Minibinder design against a Paraburkholderia carboxypeptidase regulatory-like domain-containing protein

The target is a carboxypeptidase regulatory-like domain-containing protein from Paraburkholderia.

Target sequence: MPAAAQNLQTAAPQAPSRPPANPASPQEMLYYVCGSRGLDTHVTSPDPQHPFNLGVSFVSASTGAPLNEVSVKVRRHGRVLMDFVAAGPYCLFSVPEADYRVEGTYRGEMKFEIVQTGNMNAQIKW

Starting minibinder sequence: MSEEYKVEIAIIRVDEDGTVTVVFRKTFRMEEEEEVPVTEYVTLGGRRYNFTITVRPRSPEDAQ

Backbone model:
């Protein structure tokens, strides 16, 4: 923990990607965690509305094998909320309660599932 | 040497107008039986939001 915690502090957001000095807009903070094996996560924050509440894995339909290098988009009402390449076949999300369209593209083939929050075990299969 | 337990964590801010910003992303490796606390903070409109995500491997009997 000591070295990892210090590294995380040194990554603190002096980065120039932040918005202008006075953003008044309402904002939501969403989270994902993806890994090469199944995970448990806890989030400690001043906002208790950040449970991990949606889980998706990427598997071969024929063998059940987990699949890597899946490009992921998470959508709500057509809007893309997340767009990333999964670091592993098992992803957890912390998102507002809703149904989400989770799109995976594996080797150029896109498939999707509509996943309701609370479902921790959804799969997209190729 | 088996594949390491690789994890990526990200924080995404969504503004009311639909603008989506990745405000934090980190990839790291874990060992079995390790809990890894990842502490980060984000400054928005002069307020600091703190969080800690603790990640640990799910037990083998719970994995698919």

All structures here are computed models, and the effects on binding are estimated from them without any experimental test.

Step 1. Swap in Glu8Tyr + Leu44Met and the binder is predicted to end up far weaker than the starting design, which serves as the baseline until something betters it. Glu8, on the binder's first strand, lies against target Tyr32 and hydrogen bonds to it. Tyrosine keeps the backbone pairing with target Cys34 but gives up Tyr32 for Ala87. On the binder's third strand, Leu44 touches target Gln27 and Met29, whereas methionine touches only Met29. The lost hydrogen bond is a plausible cause, though the two substitutions cannot be judged separately. Neither is kept.

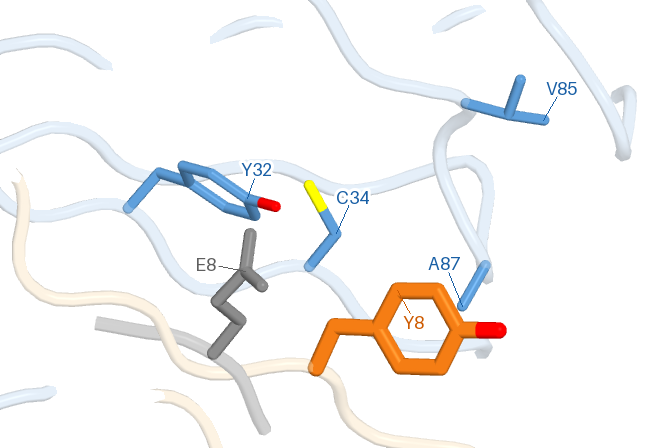
Glu8Tyr, with the old side chain in gray, the new one in orange, and target Tyr32, Cys34, Val85 and Ala87 in blue. Throughout, dashed lines are the polar contacts of just the one model drawn; the text goes by what most predictions agree on, which may be fewer bonds.

Step 2. The Phe51Tyr change is neutral for predicted binding. Phe51, on the binder's fourth strand, rests against target Tyr31 and Ser45. Tyrosine stays on Tyr31 and exchanges Ser45 for Pro46. The added hydroxyl finds no hydrogen-bonding partner on the target, so one ring seems to serve much like the other, and the baseline stands.

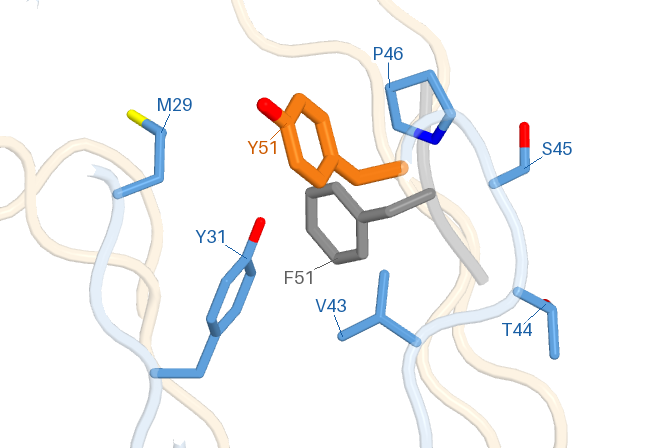
Phe51Tyr among target Met29, Tyr31 and the stretch from Val43 to Pro46.

Step 3. The Val38Ile + Ile53Arg variant shows reduced binding in the model and is dropped. Binder position 38, on the third strand, has no lasting target contact with either side chain. Ile53, on the fourth strand, sits against target Phe52, and arginine loses that contact. The backbone bond from binder Thr52 to target Thr44 also goes, as do the contacts of binder Val7 and Phe51 with target Leu39 and Ser45, respectively. A charge at a hydrophobic site is the likelier culprit, although it is not tested alone.

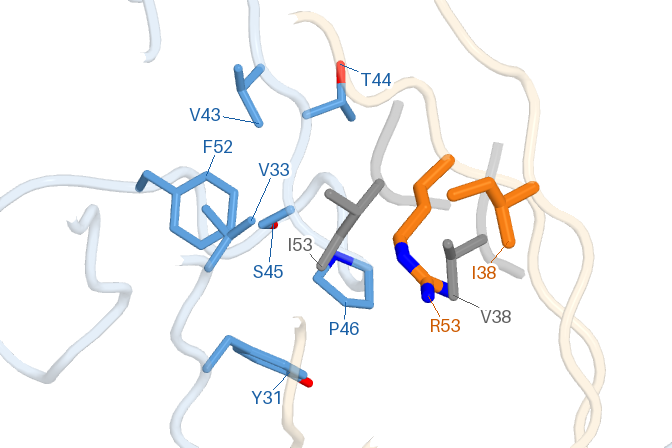
Ile53Arg + Val38Ile, shown with target residues including Tyr31, Val33, Val43 and Phe52.

Step 4. Following Ile9Val + Thr54Ile, the binder is expected to bind about as strongly as before. On its first strand, the shorter Val9 still reaches target Val33. On its fourth, Thr54 pairs with the backbone of target His42, while isoleucine only grazes that residue. New contacts elsewhere, including a hydrogen bond from binder Arg58 to target Asn121, may offset the loss. The pair is not carried forward.

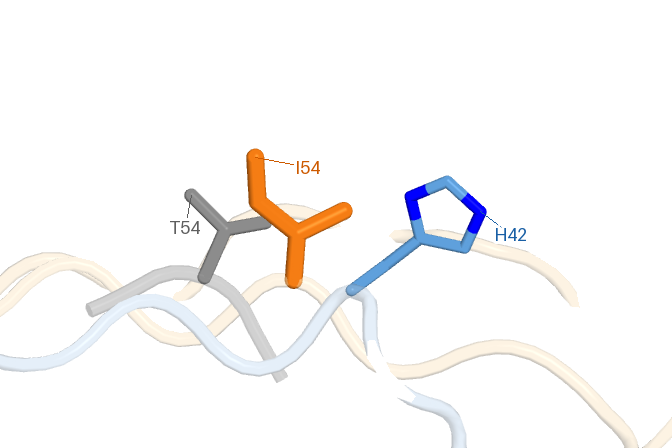
Thr54Ile beside target His42.

Step 5. For Asp15Asn + Asn50His, the prediction is no appreciable effect. Binder Asp15, on the first strand, only brushes target Gln27, and asparagine makes no stable contact. Binder Asn50, on the fourth strand, skims target Thr44, Ser45 and Pro46, and histidine skims Pro46 alone. The binder shifts on the target and its Val55 leaves target Leu39, apparently at little net cost. The baseline is unchanged.

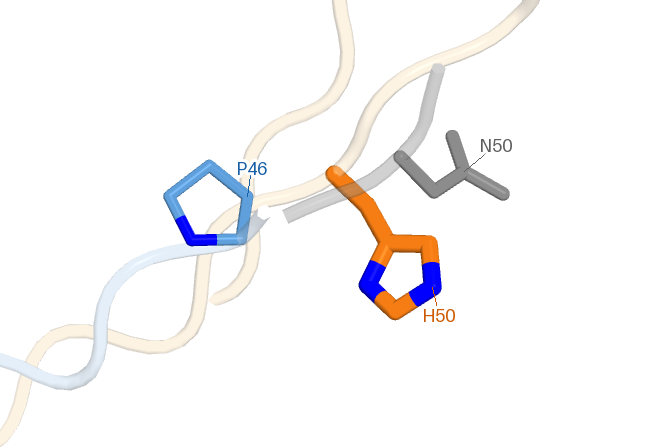
Asn50His near target Pro46.

Step 6. Put in Ala10Leu and the result is a far weaker binder in the model, so alanine stays. Ala10, in the middle of the binder's first strand, pairs with the backbone of target Tyr32 and lies against that residue. Leucine does both as well, but binder Ile12 loses its own contact with Tyr32. A new salt bridge from binder Glu32 to target Arg37 does not rescue the design. The likely reading is that there is room here for a methyl group, and more bulk disturbs the neighbors around the tyrosine.

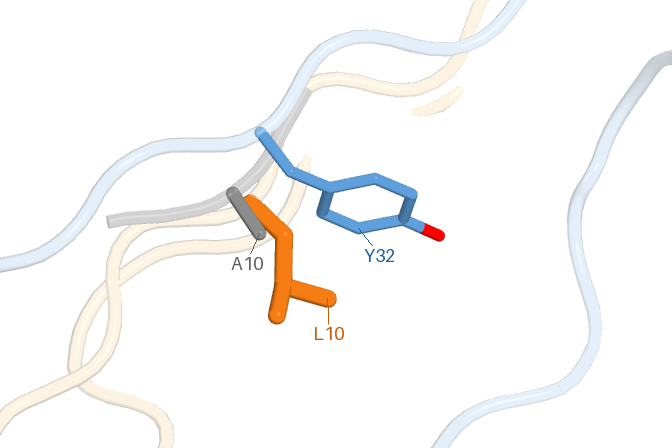
Ala10Leu against target Tyr32.

Step 7. The Tyr41Glu change makes little difference to computed binding and is not kept. This position on the binder's third strand holds no persistent target contact before or after, which probably explains why it tolerates the exchange of an aromatic ring for an acid.

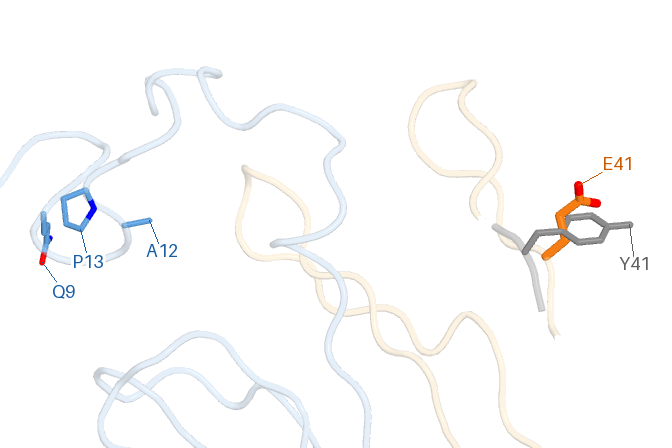
Tyr41Glu, with target Gln9, Ala12 and Pro13.

Step 8. The Asn50Ser variant shows essentially unchanged predicted binding. The binder's glancing contact with target Thr44, Ser45 and Pro46 narrows to Pro46. Among the changes elsewhere, binder Thr52 loses its backbone bond to target Thr44, and binder Glu3 gains a salt bridge to target Arg37. The side chain at position 50 appears to contribute little, and asparagine is retained.

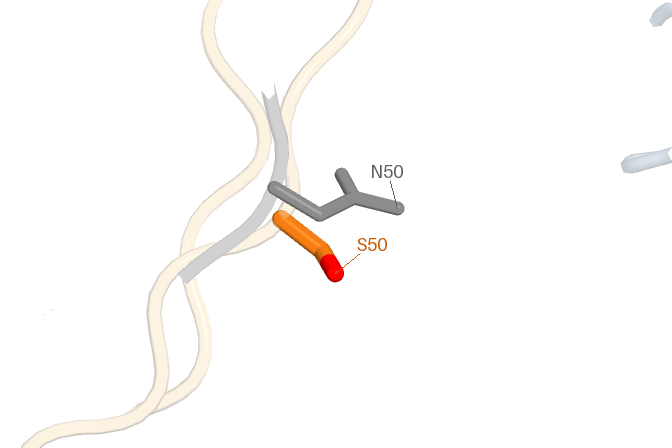
Asn50Ser, with the old binder overlaid on the new pose and no target residue near enough to draw.

Step 9. With Glu16Asp + Gln64Phe in place, the binder is modeled to hold the target about as well as before. Both are binder loop positions. Glu16 lightly touches target Arg79, and the shorter aspartate lightly touches Ser25 instead. Position 64, at the binder's C-terminus, never settles on the target in either form. Neither substitution is adopted.

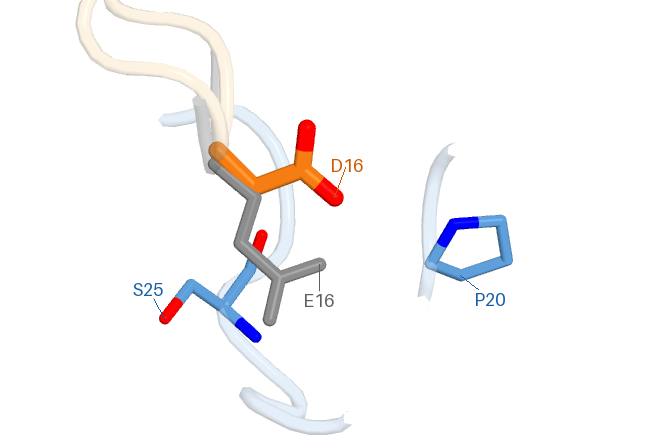
Glu16Asp with target Pro20 and Ser25, the old binder superimposed on the new pose.

Step 10. Phe51Val is predicted to be favorable for binding, and this design becomes the baseline. Valine keeps the contact with target Tyr31 and lets go of Ser45. Along the same binder strand, Tyr49 now rests on target Pro46, and Thr54 gains a backbone hydrogen bond to target Thr41, while binder Glu4, farther off, loses one to target Ser36. Valine is small and beta-branched, a shape well suited to strands. It may let the fourth strand fit the target better than either phenylalanine or tyrosine does.

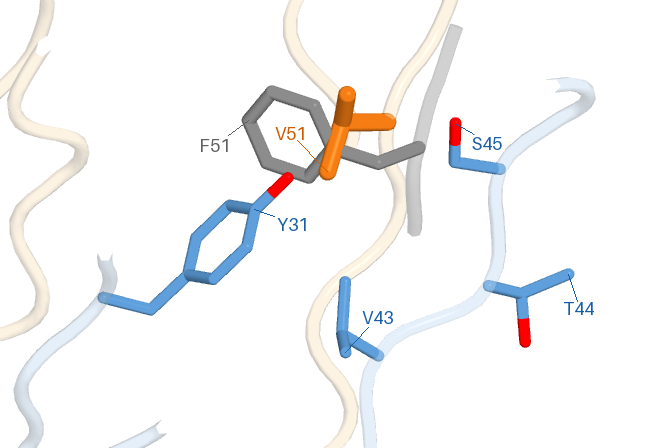
Phe51Val beside target Tyr31, Val43, Thr44 and Ser45.

Step 11. Swap in Ile9Val and the binder is expected to bind much like the baseline. Both side chains lie against target Val33. Elsewhere, binder Tyr5 picks up target Leu39 and binder Ile12 loses target Leu30. As in step 4, isoleucine's extra methyl group seems dispensable, but removing it brings no gain and Ile9 stays.

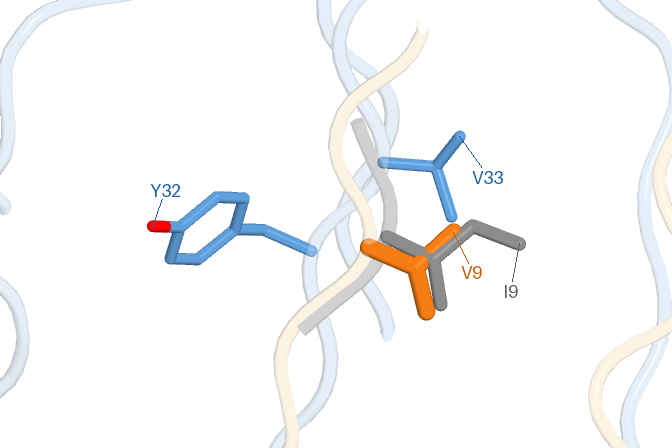
Ile9Val next to target Tyr32 and Val33.

Step 12. The Asn50Arg change is neutral in the model and is set aside. Like asparagine, arginine makes only marginal contact with target Thr44, Ser45 and Pro46. Histidine, serine and arginine have now all been tolerated, which suggests that the target asks little of this binder side chain.

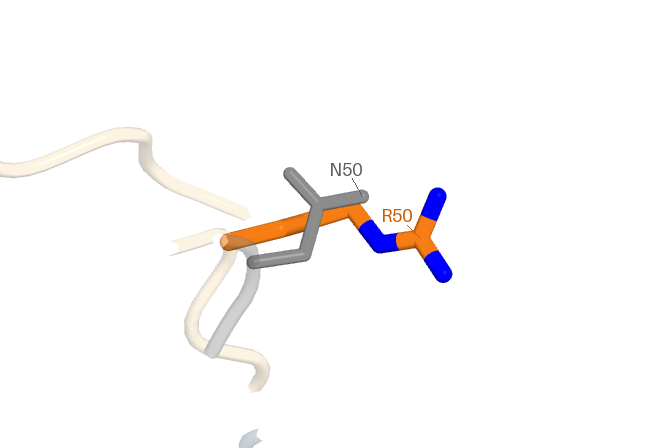
Asn50Arg, with no target residue within drawing distance.

Step 13. The Arg58Leu variant shows reduced predicted binding and is not kept. Arg58, in the loop after the binder's fourth strand, forms a salt bridge with target Asp40 and a hydrogen bond to the backbone of target Leu39. Leucine preserves the backbone pairing with target Gly38 and the packing along Gly38, Leu39 and Asp40, but its side chain can make neither polar interaction. The contacts gained in step 10 also disappear, along with one between binder Ile11 and target Met29, so the cost may be partly indirect.

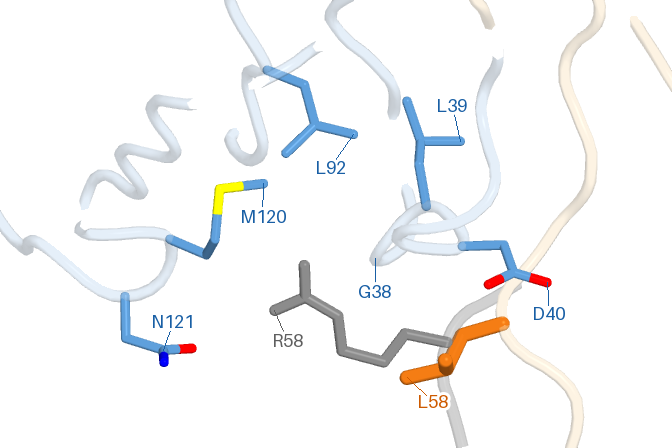
Arg58Leu among target Gly38, Leu39, Asp40, Leu92, Met120 and Asn121.

Step 14. Following Ala10Met, the binder is predicted to bind more weakly, and Ala10 again stays. Methionine keeps alanine's backbone bond and packing with target Tyr32 and reaches on to target Phe84. However, Arg25 on the binder's second strand loses its hydrogen bond to Tyr32, and binder Thr54 loses its bond to target Thr41. As with leucine, a larger side chain seems to displace another of the tyrosine's partners, and added hydrophobic contact does not repay that.

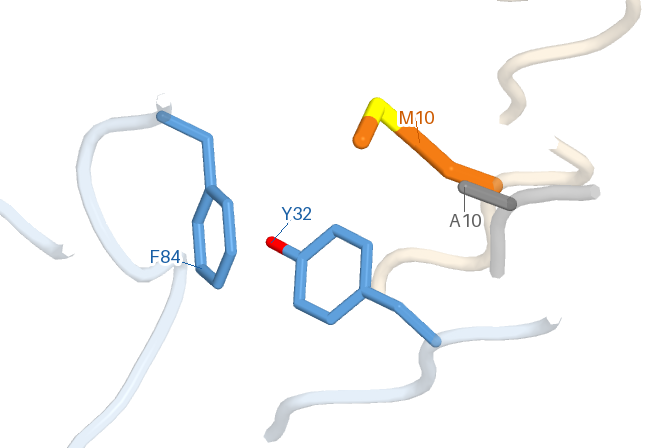
Ala10Met with target Tyr32 and Phe84.

Step 15. Glu16Lys + Arg58Leu has no clear effect on computed binding, so the baseline holds. In that baseline, binder Glu16 lies against target Ser25 and Pro26, and lysine keeps only Pro26. Binder Leu58 again lacks arginine's polar side-chain interactions, but the contacts gained in step 10 survive this time. Since Arg58Leu alone is unfavorable, Lys16 may be compensating, though its own contacts do not show how.

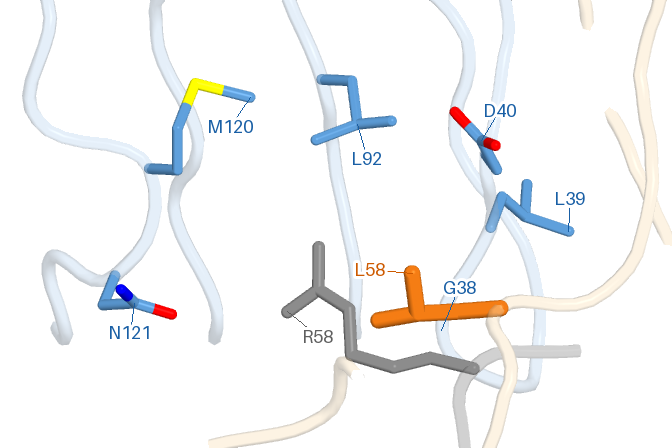
Arg58Leu in the double variant, with target residues including Gly38, Leu39 and Asp40.

Step 16. Bring in Lys6Arg and the modeled binder ends up level with the baseline. This residue on the binder's first strand holds target Ser36 through backbone hydrogen bonds, which arginine preserves while losing lysine's contact with target Ala87. The backbone appears to do most of the work here, and Lys6 remains.

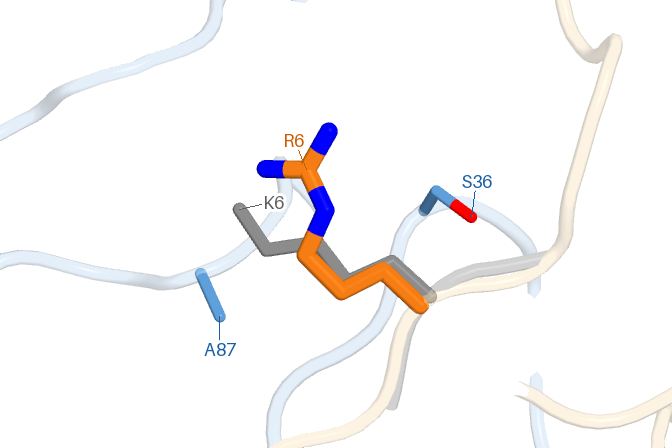
Lys6Arg beside target Ser36 and Ala87.

Step 17. The Arg13Asn + Gly45Asp change hurts predicted binding and is discarded. Arg13, on the binder's first strand, lies across target Gln27 and Met29, which asparagine here scarcely reaches. Gly45, in a binder loop, makes a backbone hydrogen bond to Gln27 that aspartate loses, and binder Asp15 loses its bond to Gln27 too. A looser hold on this target glutamine could explain the result, but this step alone cannot assign it to either substitution.

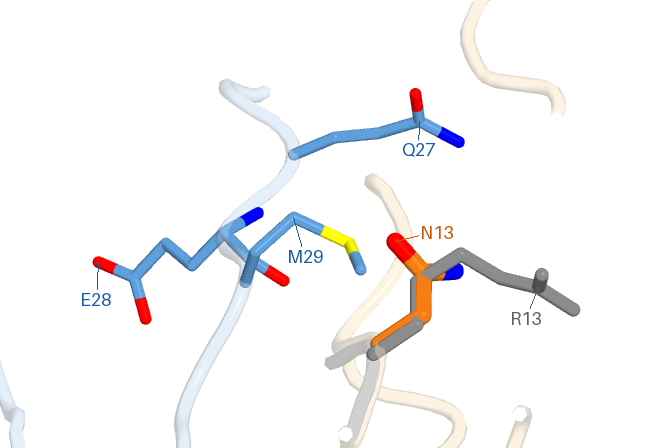
Arg13Asn in the double variant, alongside target Gln27, Glu28 and Met29.

Step 18. The Ile11Phe + Glu16Lys variant shows improved binding in the model, and both substitutions join the baseline. On the binder's first strand, Phe11 meets the same target residues as isoleucine, Met29 and Tyr31, and its broad ring may fit better against a methionine and another aromatic. Binder Lys16 touches target Ser25, where glutamate touches both Ser25 and Pro26. Neither substitution adds a partner, and step 15 hints that lysine contributes, so the gain belongs to the pair.

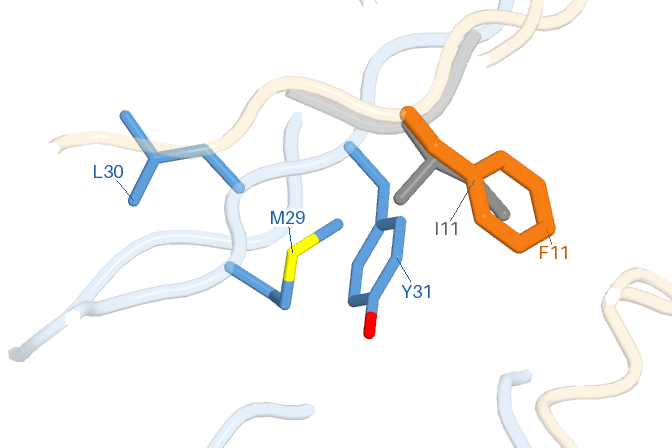
Ile11Phe with target Met29, Leu30 and Tyr31.

Step 19. Following Arg13Asn, the binder is expected to bind about as strongly as before, and arginine is kept. This time asparagine maintains the packing with target Gln27 and Met29 and adds a hydrogen bond to Gln27. Binder Thr43 also gains a bond to Gln27, while binder Asp15 loses one and binder Leu44 leaves Met29. This points toward Gly45Asp as the trouble in step 17, with the caution that the baseline has since changed.

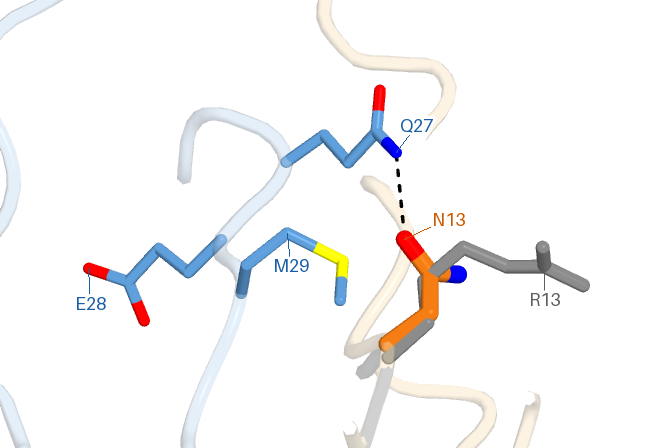
Arg13Asn beside target Gln27, Glu28 and Met29.

The best design overall comes from step 18. It carries Ile11Phe + Glu16Lys + Phe51Val and is predicted to bind far better than the starting design, with an interface modeled with confidence.

Final sequence: MSEEYKVEIAFIRVDKDGTVTVVFRKTFRMEEEEEVPVTEYVTLGGRRYNVTITVRPRSPEDAQ

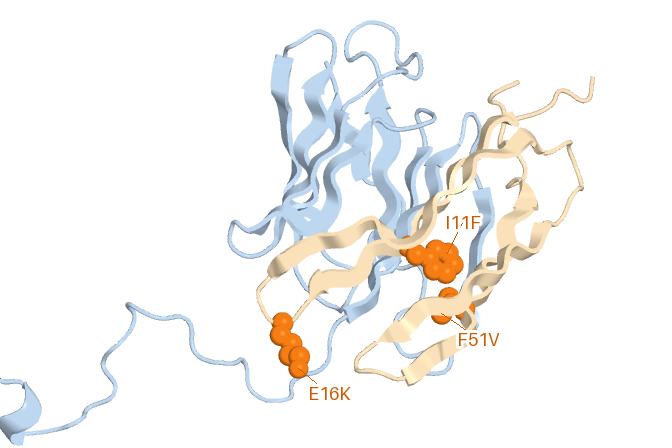
The whole final complex, with the target in pale blue, the binder in pale orange and the side chains that differ from the start as orange spheres.

The predictions favor a binder that pairs two strands with the target's backbone. Binder positions 6, 8, 10, 12 and 14 run along target Ser36 to Glu28, and positions 52, 54, 56 and 58 run along target Thr44 to Gly38. Around target Tyr32, the preferred arrangement is a small Ala10 on the binder, leaving room for Ile12 to pack and for Glu8 and Arg25 to hydrogen bond. Near target Met29, Tyr31 and Phe52, the models favor hydrophobic binder residues: a compact Val51, Ile53, and Phe11, the last tested only together with Lys16. Target Asp40 is met by a salt bridge from binder Arg56, and arginine is the safer choice at position 58, although its own salt bridge is absent from the final model.

The predictions argue most clearly against bulk at binder position 10. On evidence from paired substitutions only, they also discourage Glu8Tyr + Leu44Met, arginine at position 53 and aspartate in place of Gly45. Binder positions 41, 50 and 64 tolerate the substitutions tried, as do positions 6 and 9 with conservative ones, but none of these offers a predicted gain.